The target is a TetR family transcriptional regulator.

Target sequence: MHPKQICADLEMLGARLVLDGNDLYIENPENVYQELVEFVQSYKKRIIRYLKGEYSDHEHNVKQTIDKIINYYMGIAQDLNTKIDDWFNHDWEAAIKVSRLLVLFWENGWRDLDTSVSNFESEETDKLSLEIYERAMSYFKGNKS

Starting minibinder: MNELEIYRALFREIMELSKPLDVPYEYPDDIYVIDKNGILRYRLPEPKPVLTEEQKKIYEERLELFAKLMKEFVLLTLIFYIKWKINYGN

This is the structural model for those sequences.
């Protein structure tokens, strides 16, 4: 989900996400049910970058592509799984880069497949994510698949 | 391809075995604060697990093992790529 939508969802409830120094706060937290608080917590790092004006729509597209690849690794059934198989069989360098990215998330503290990688992103993972995204765009747009 | 499925399954297993211990968490002080305008704020925390010394040792040993397994996961992917490239020229 885009951080701007997370912010909008809180405002519909009469709450607000605010950044003060390096800390992220929920104003009027009594209006926010626990599941939404946990969701905000799981995307905290992306939300902070968005509120600083450092999270573009292009970067969001990159992150969404990475999230779809993670779903493929998690074994979640999706229409893209066969296409991702085809991609990796034609571009094993992309598959290797994905393997390295997953290990970087793990090294950064990602321990649970059911949690977002958002809080474990770094400059290193972002650079590798962009490389993976560019290879995916080249493959899928070049092959019209 | 069966090898891609094997690598995905291996990663899922390592992640499942890496899950944090089910232990209490310690939250920082001042999670709820009042701003300069009197508005209540909840500071999103960075909680820390509360582990006994025995649990710390067990968890550290598990992480060291899984760090090794994660390196093997990457190496296996590279080995498969090299074999595929040798056999098929790509």
């Amino acid at each position: 989900m885009h951080p701007k939508q997370i912010c909008a969802d809180l405002e519909m409830l009469g709450a607000r996400l605010v950044l003060d120094g390096n800390d992220l706060y929920i104003e009027n937290p009594e209006n926010v049910y626990q599941e939404l608080v946990e969701f905000v917590q799981s995307y905290k790092k992306r939300i902070i970058r968005y509120l600083k004006g450092e999270y573009s729509d292009h970067e969001h597209n990159v992150k969404q592509t990475i999230d779809k690849i993670i779903n493929y690794y998690m074994g979640i059934a999706q229409d893209l799984n066969t296409k991702i198989d085809d991609w990796f069989n034609h571009d094993w360098e992309a598959a290797i880069k994905v393997s390295r990215l997953l290990v970087l998330f793990w090294e950064n503290g990602w321990r649970d497949l059911d949690t977002s990688v958002s809080n474990f992103e770094s400059e290193e993972t972002d650079k590798l994510s962009l490389e993976i995204y560019e290879r995916a765009m080249s493959y899928f747009k070049g092959n019209k698949s | 391809m069966n090898e891609l499925e094997i690598y995905r399954a291996l990663f899922r297993e390592i992640m499942e075995l890496s899950k944090p211990l089910d232990v209490p968490y310690e939250y920082p002080d001042d999670i709820y604060v009042i701003d300069k305008n009197g508005i209540l704020r909840y500071r999103l925390p960075e909680p820390k697990p509360v582990l006994t010394e025995e649990q710390k040792k067990i968890y550290e040993e598990r992480l060291e093992l899984f760090a090794k397994l994660m390196k093997e996961f990457v190496l296996l992917t590279l080995i498969f790529y090299i074999k595929w490239k040798i056999n098929y020229g790509n």

All structures and binding effects described here are computed predictions, not laboratory measurements.

Binder L63 rests against target W106 and R111, and binder Y81, on the same second helix, against target W92 and I96. Does L63->F + Y81->E improve the fit?

Prediction: No, binding worsens, and the starting design remains the incumbent. F63 only grazes W106, while E81 keeps both neighbours. Poorer packing at 63 or a charge beside nonpolar groups could be responsible, but this trial cannot separate them.

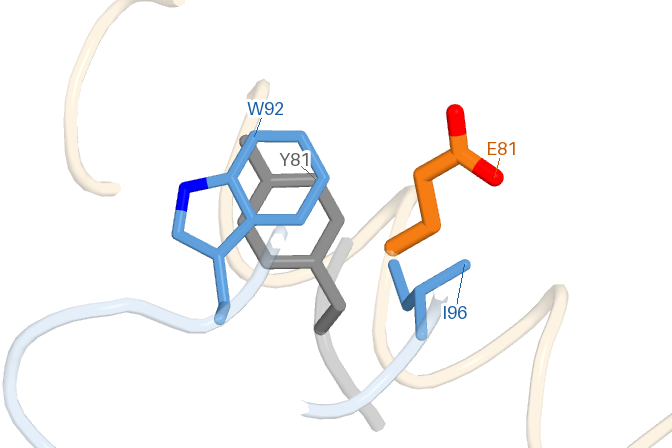
Y81->E beside target W92 and I96, with the old side chain gray, the new one orange and target residues blue. Here and below, any dashes link polar atoms that lie close in one sampled model; the text follows the consensus of the predictions, so the two can differ.

On the binder's first helix, M15 nestles against target W110, R111, D112 and L113. What does M15->Y do to binding?

Prediction: It weakens binding, so the incumbent stays. Tyrosine touches target M74 and L113 and hydrogen bonds to D114, but leaves W110, R111 and D112. The rigid ring probably fits this target loop less well than an aliphatic chain.

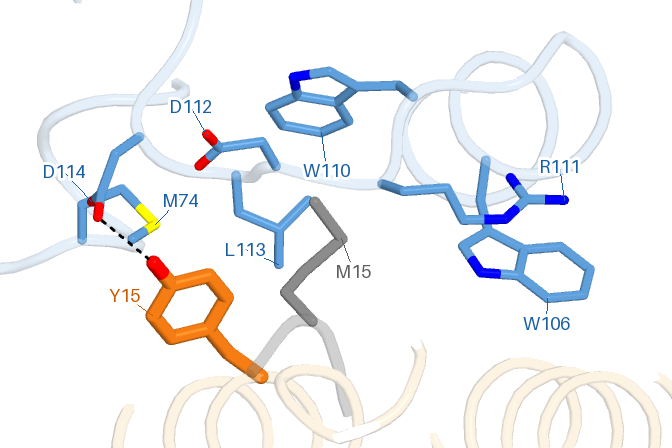
M15->Y with target M74, W106 and W110 through D114.

Further along that helix, binder S18 touches target W106 and hydrogen bonds to it. If I introduce S18->L, does binding go down?

Prediction: Yes, it drops sharply, and serine stays. Leucine still touches W106, but its side chain cannot hydrogen bond, and binder M70 loses contact with that ring. The site appears to suit something small and polar.

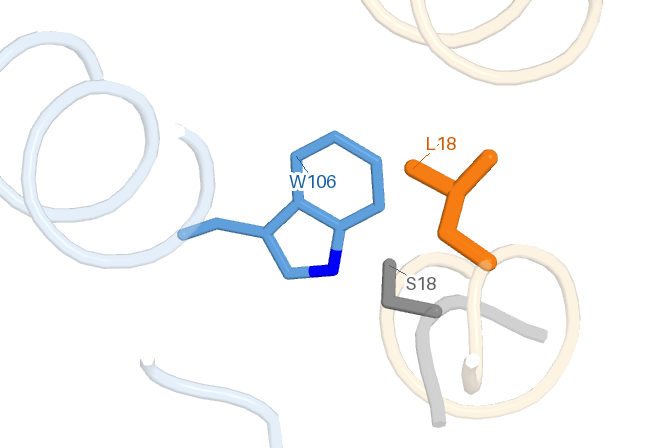
S18->L beside target W106, with the old binder superimposed on the new pose.

Binder F80, on the second helix, leans on target W92. Does F80->K improve complementarity?

Prediction: No, binding is essentially unchanged, and the incumbent stands. Lysine also lies against W92, so its hydrocarbon stem may replace the ring adequately.

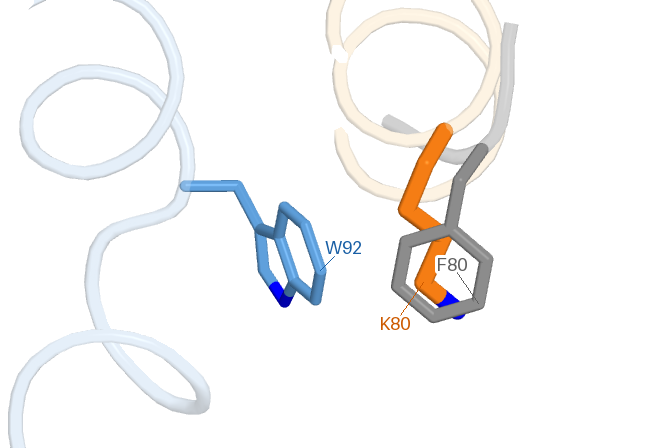
F80->K next to target W92.

Next door, binder Y81 meets target W92 and I96. What does Y81->P do to binding?

Prediction: Nothing notable, and tyrosine is retained. Proline keeps W92 and loses I96, while binder T77 gains a backbone hydrogen bond to W92. Proline usually disturbs helices, but may be tolerable this near the chain's end.

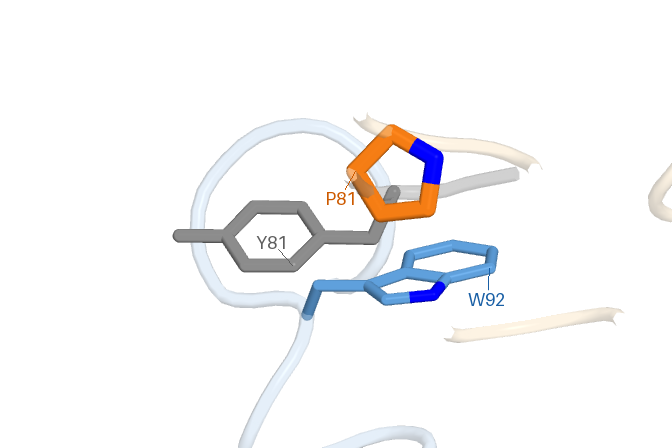
Y81->P beside target W92, with the old binder overlaid on the new pose.

In the binder's second strand, Y42 pairs its backbone with target I26 and contacts I26, P29 and V37. If I introduce Y42->R, does binding go down?

Prediction: No, it goes up, and this becomes the incumbent. Arginine preserves the backbone pairing and the contacts with P29 and V37. Elsewhere, binder K19 gains a salt bridge to target D112. The local contacts do not explain the improvement.

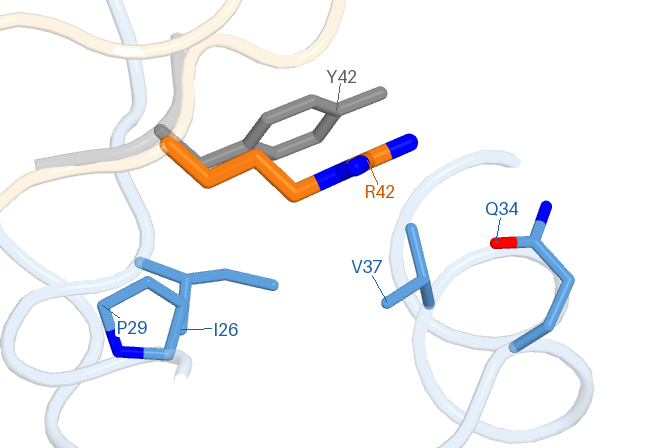
Y42->R among target I26, P29, Q34 and V37.

On the same strand, binder L40 covers target P29 and pairs its backbone with target N28. Does L40->H make a better interface?

Prediction: No, binding becomes much worse, so leucine stays. Histidine keeps the pairing and hydrogen bonds to target E30, but gives up P29. A polar bond is probably poor compensation for nonpolar packing against the proline ring.

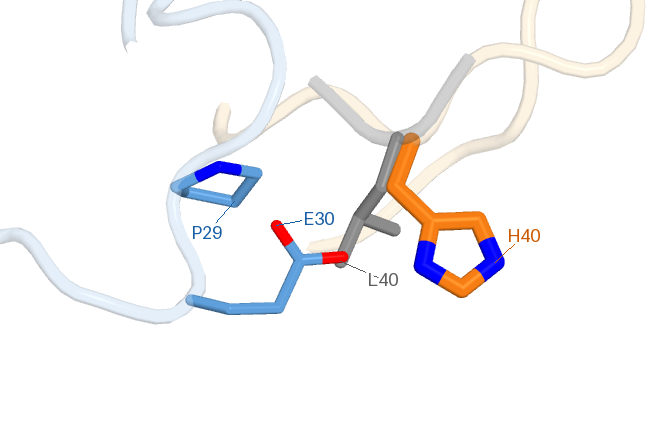
L40->H near target P29 and E30.

Back on the first helix, binder M15 still lies along the target loop from W110 to L113. What does M15->I do to binding?

Prediction: Binding holds steady, and methionine remains. Isoleucine keeps those loop contacts and adds target W106. Set beside the tyrosine trial, this suggests that aliphatic packing matters more than methionine itself.

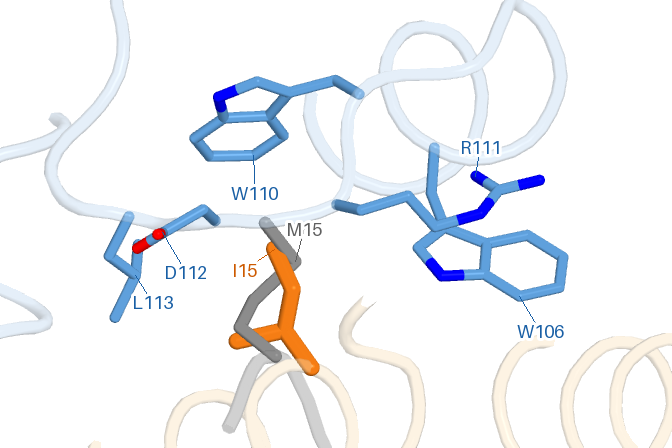
M15->I with target W106 and W110 through L113.

On that helix, binder Y7 now touches target Y72, Y73 and F88 and hydrogen bonds to Y73 and S99. Binder F11 meets target Y73, L102, W110 and L113. If I introduce Y7->W + F11->V, does binding go down?

Prediction: Yes, it drops, and neither substitution is kept. W7 touches Y73 and S99 without the hydrogen bonds, and V11 reaches only Y73. Underfilling the hydrophobic site around 11 is a plausible cause, though neither change is tested alone.

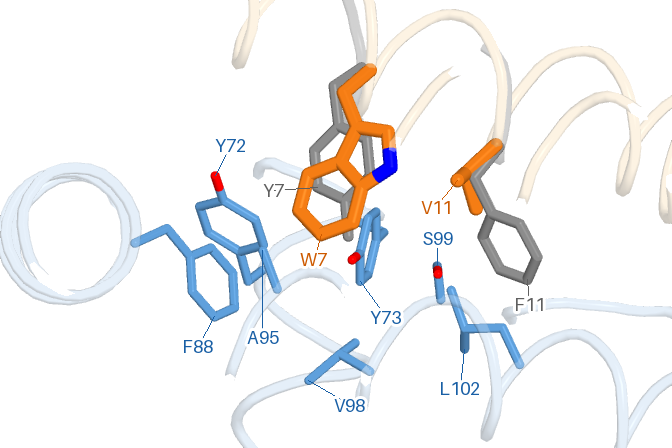
Y7->W + F11->V amid target Y72, Y73, F88, S99 and L102.

In the incumbent, binder loop residue E46 only brushes target Q41 and N119. Does E46->N improve complementarity?

Prediction: No, binding is about the same, and the incumbent stays. Asparagine makes no lasting target contact, and there was probably little to lose.

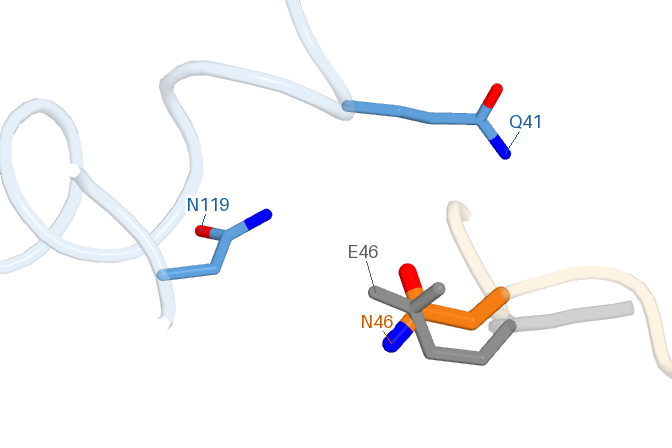
E46->N with target Q41 and N119.

Binder Y7 still sits among target Y72, Y73 and F88, hydrogen bonded to Y73 and S99. What does Y7->L do to binding?

Prediction: It strengthens binding and joins Y42->R in the incumbent. Leucine settles against target W92, as does binder E3, while binder F73 reaches target Y73. A compact nonpolar side chain may let the helices seat better, outweighing the lost hydrogen bonds.

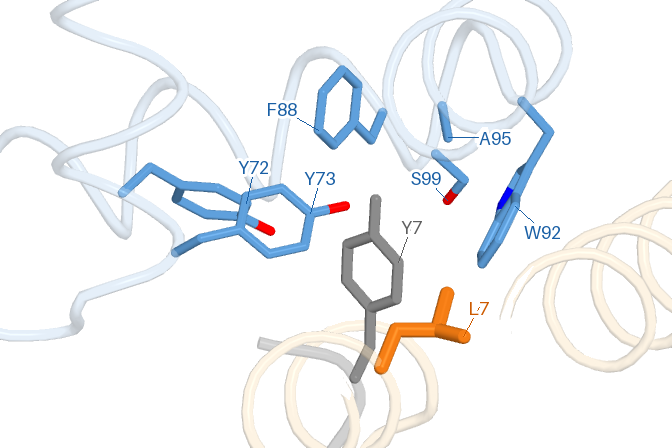
Y7->L among target Y72, Y73, F88, W92 and S99.

Binder L51 lies in a loop with no persistent target contact. If I introduce L51->Y, does binding go down?

Prediction: No, it holds steady, and leucine is retained. Tyrosine finds no steady partner either, as seems reasonable for a position outside the interface.

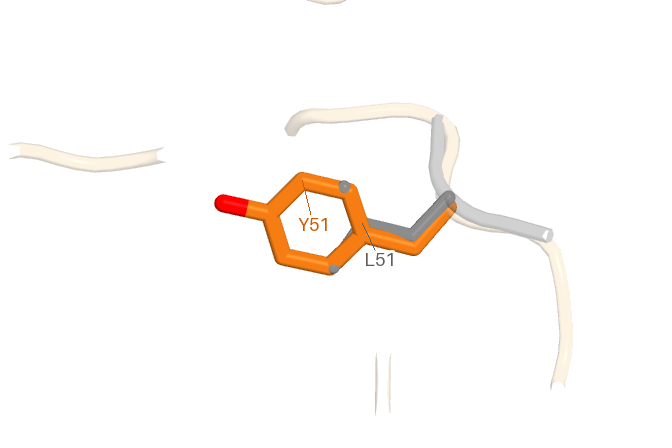
L51->Y, with no target residue near enough to draw.

On the second strand, binder R41 lies across target V18, Y25 and E27, forming salt bridges with D20 and E27. Does R41->T improve the fit?

Prediction: No, binding is effectively unchanged, so arginine stays. Threonine touches only E27, and the salt bridges vanish. They may contribute little, as is common when water competes for charged groups.

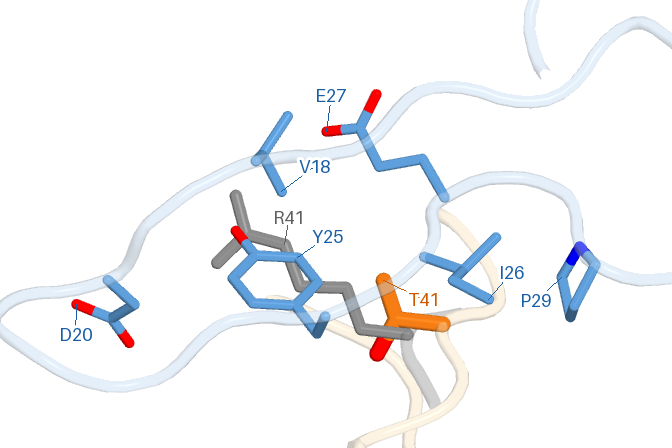
R41->T facing target V18, D20, Y25 and E27.

Binder R12, on the first helix, touches target Y73, M74 and L113 and hydrogen bonds to the Y73 backbone. Binder Y81 rests on target W92 and I96. What does R12->T + Y81->F do to binding?

Prediction: Nothing notable, and the incumbent stands. T12 keeps the hydrogen bond and L113, while F81 keeps both partners. The retained interactions may be sufficient at these positions.

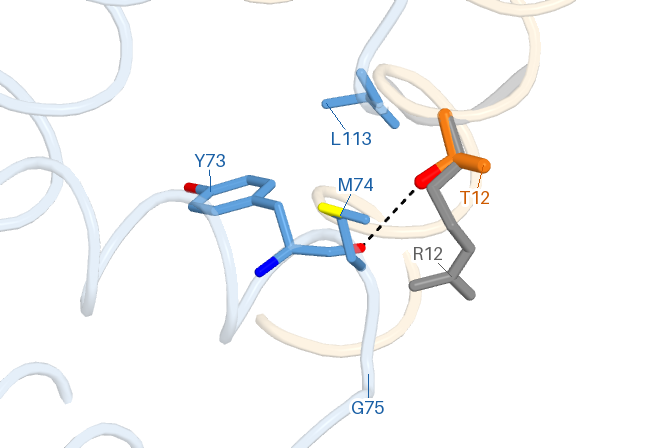
R12->T with target Y73, M74, G75 and L113.

Binder P45, in the loop after the second strand, grazes target Q41, and binder F66, on the second helix, presses against target W106. If I introduce P45->V + F66->A, does binding go down?

Prediction: No, it goes up, and both substitutions enter the incumbent. V45 makes a backbone hydrogen bond to Q41, while A66 scarcely reaches W106. Binder S18 now touches target R111, and binder K19 pairs its backbone with R111. A freer loop or less crowding near W106 might help, but neither substitution can take sole credit.

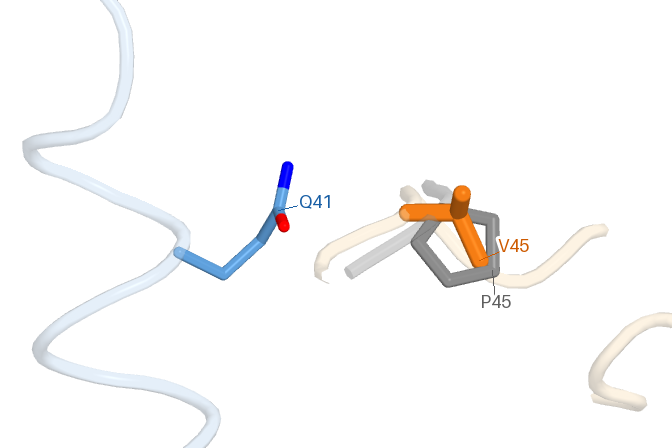
P45->V beside target Q41.

Binder R42 now pairs with the backbone of target I26, touches P29 and V37, and hydrogen bonds to Q34. Does the reversal R42->Y improve complementarity?

Prediction: No, binding is about the same, and arginine remains. Tyrosine keeps the pairing and contacts I26, P29 and V37 without the Q34 bond. Arginine's earlier advantage apparently depends on the surrounding design.

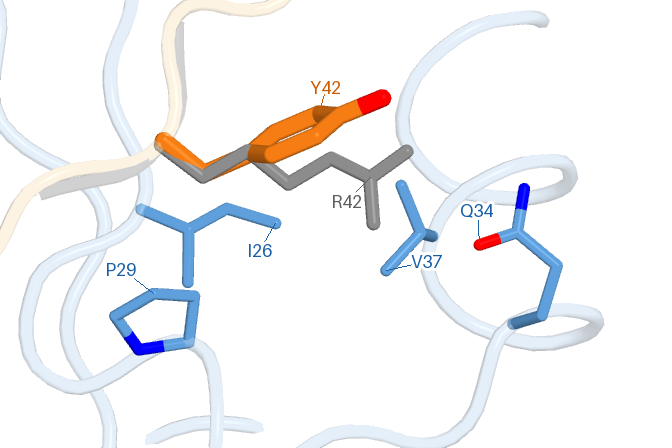
R42->Y among target I26, P29, Q34 and V37.

Binder R41 still spans target V18, Y25 and E27, with a salt bridge to E27. What does R41->E do to binding?

Prediction: Binding holds steady, and the incumbent stays. Glutamate touches Y25 and E27 despite bringing like charges together. Together with the threonine trial, this suggests that charge matters little here.

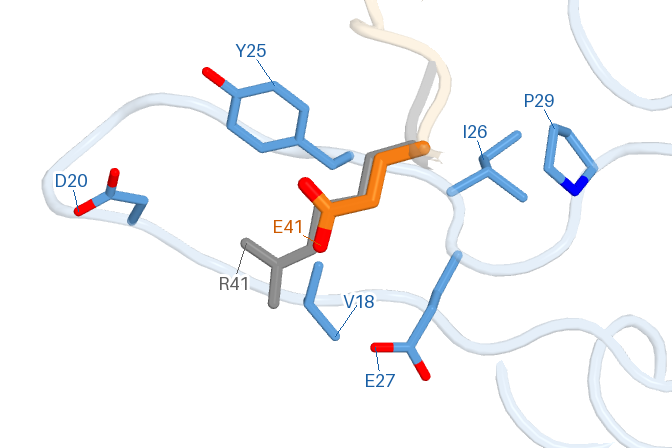
R41->E facing target V18, D20, Y25 and E27.

The best design overall carries Y7->L + Y42->R + P45->V + F66->A and is predicted to bind far better than the start.

Final sequence: MNELEILRALFREIMELSKPLDVPYEYPDDIYVIDKNGILRRRLVEPKPVLTEEQKKIYEERLELAAKLMKEFVLLTLIFYIKWKINYGN

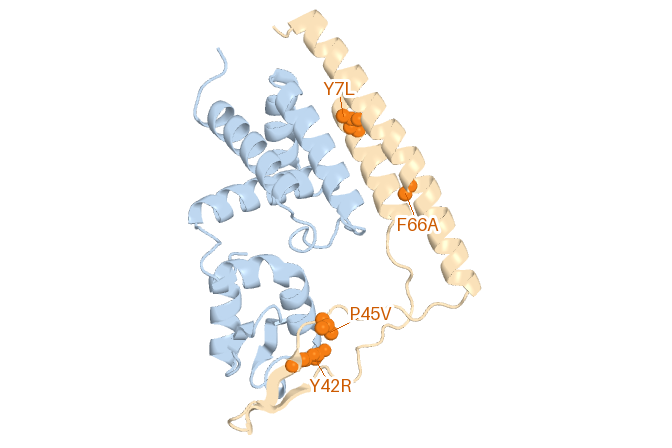
The whole final complex, with the target pale blue, the binder pale orange and side chains that differ from the start as orange spheres.

What, then, does this target want? On the binder's first helix, the predictions favor leucine at 7 against target W92, methionine or isoleucine at 15 along the target loop from W110 to L113, and a small hydrogen bonding residue at 18 beside target W106. A large hydrophobic residue at 11 probably helps too. The second helix covers target W92, I96, V103 and W106, with some latitude at binder positions 80 and 81.

Along the binder's second strand, the predictions favor backbone pairing with target I26 and N28, and a nonpolar side chain at 40 over target P29. Valine at binder 45 and alanine at 66 are favored as a pair, while 41, 46 and 51 tolerate the substitutions tried, and 42 accepts arginine or tyrosine in the final design.

The predictions argue most strongly against S18->L and L40->H, and also against M15->Y, L63->F + Y81->E and Y7->W + F11->V. At binder positions 15 and 40, they favor keeping nonpolar packing over trading it for a new hydrogen bond.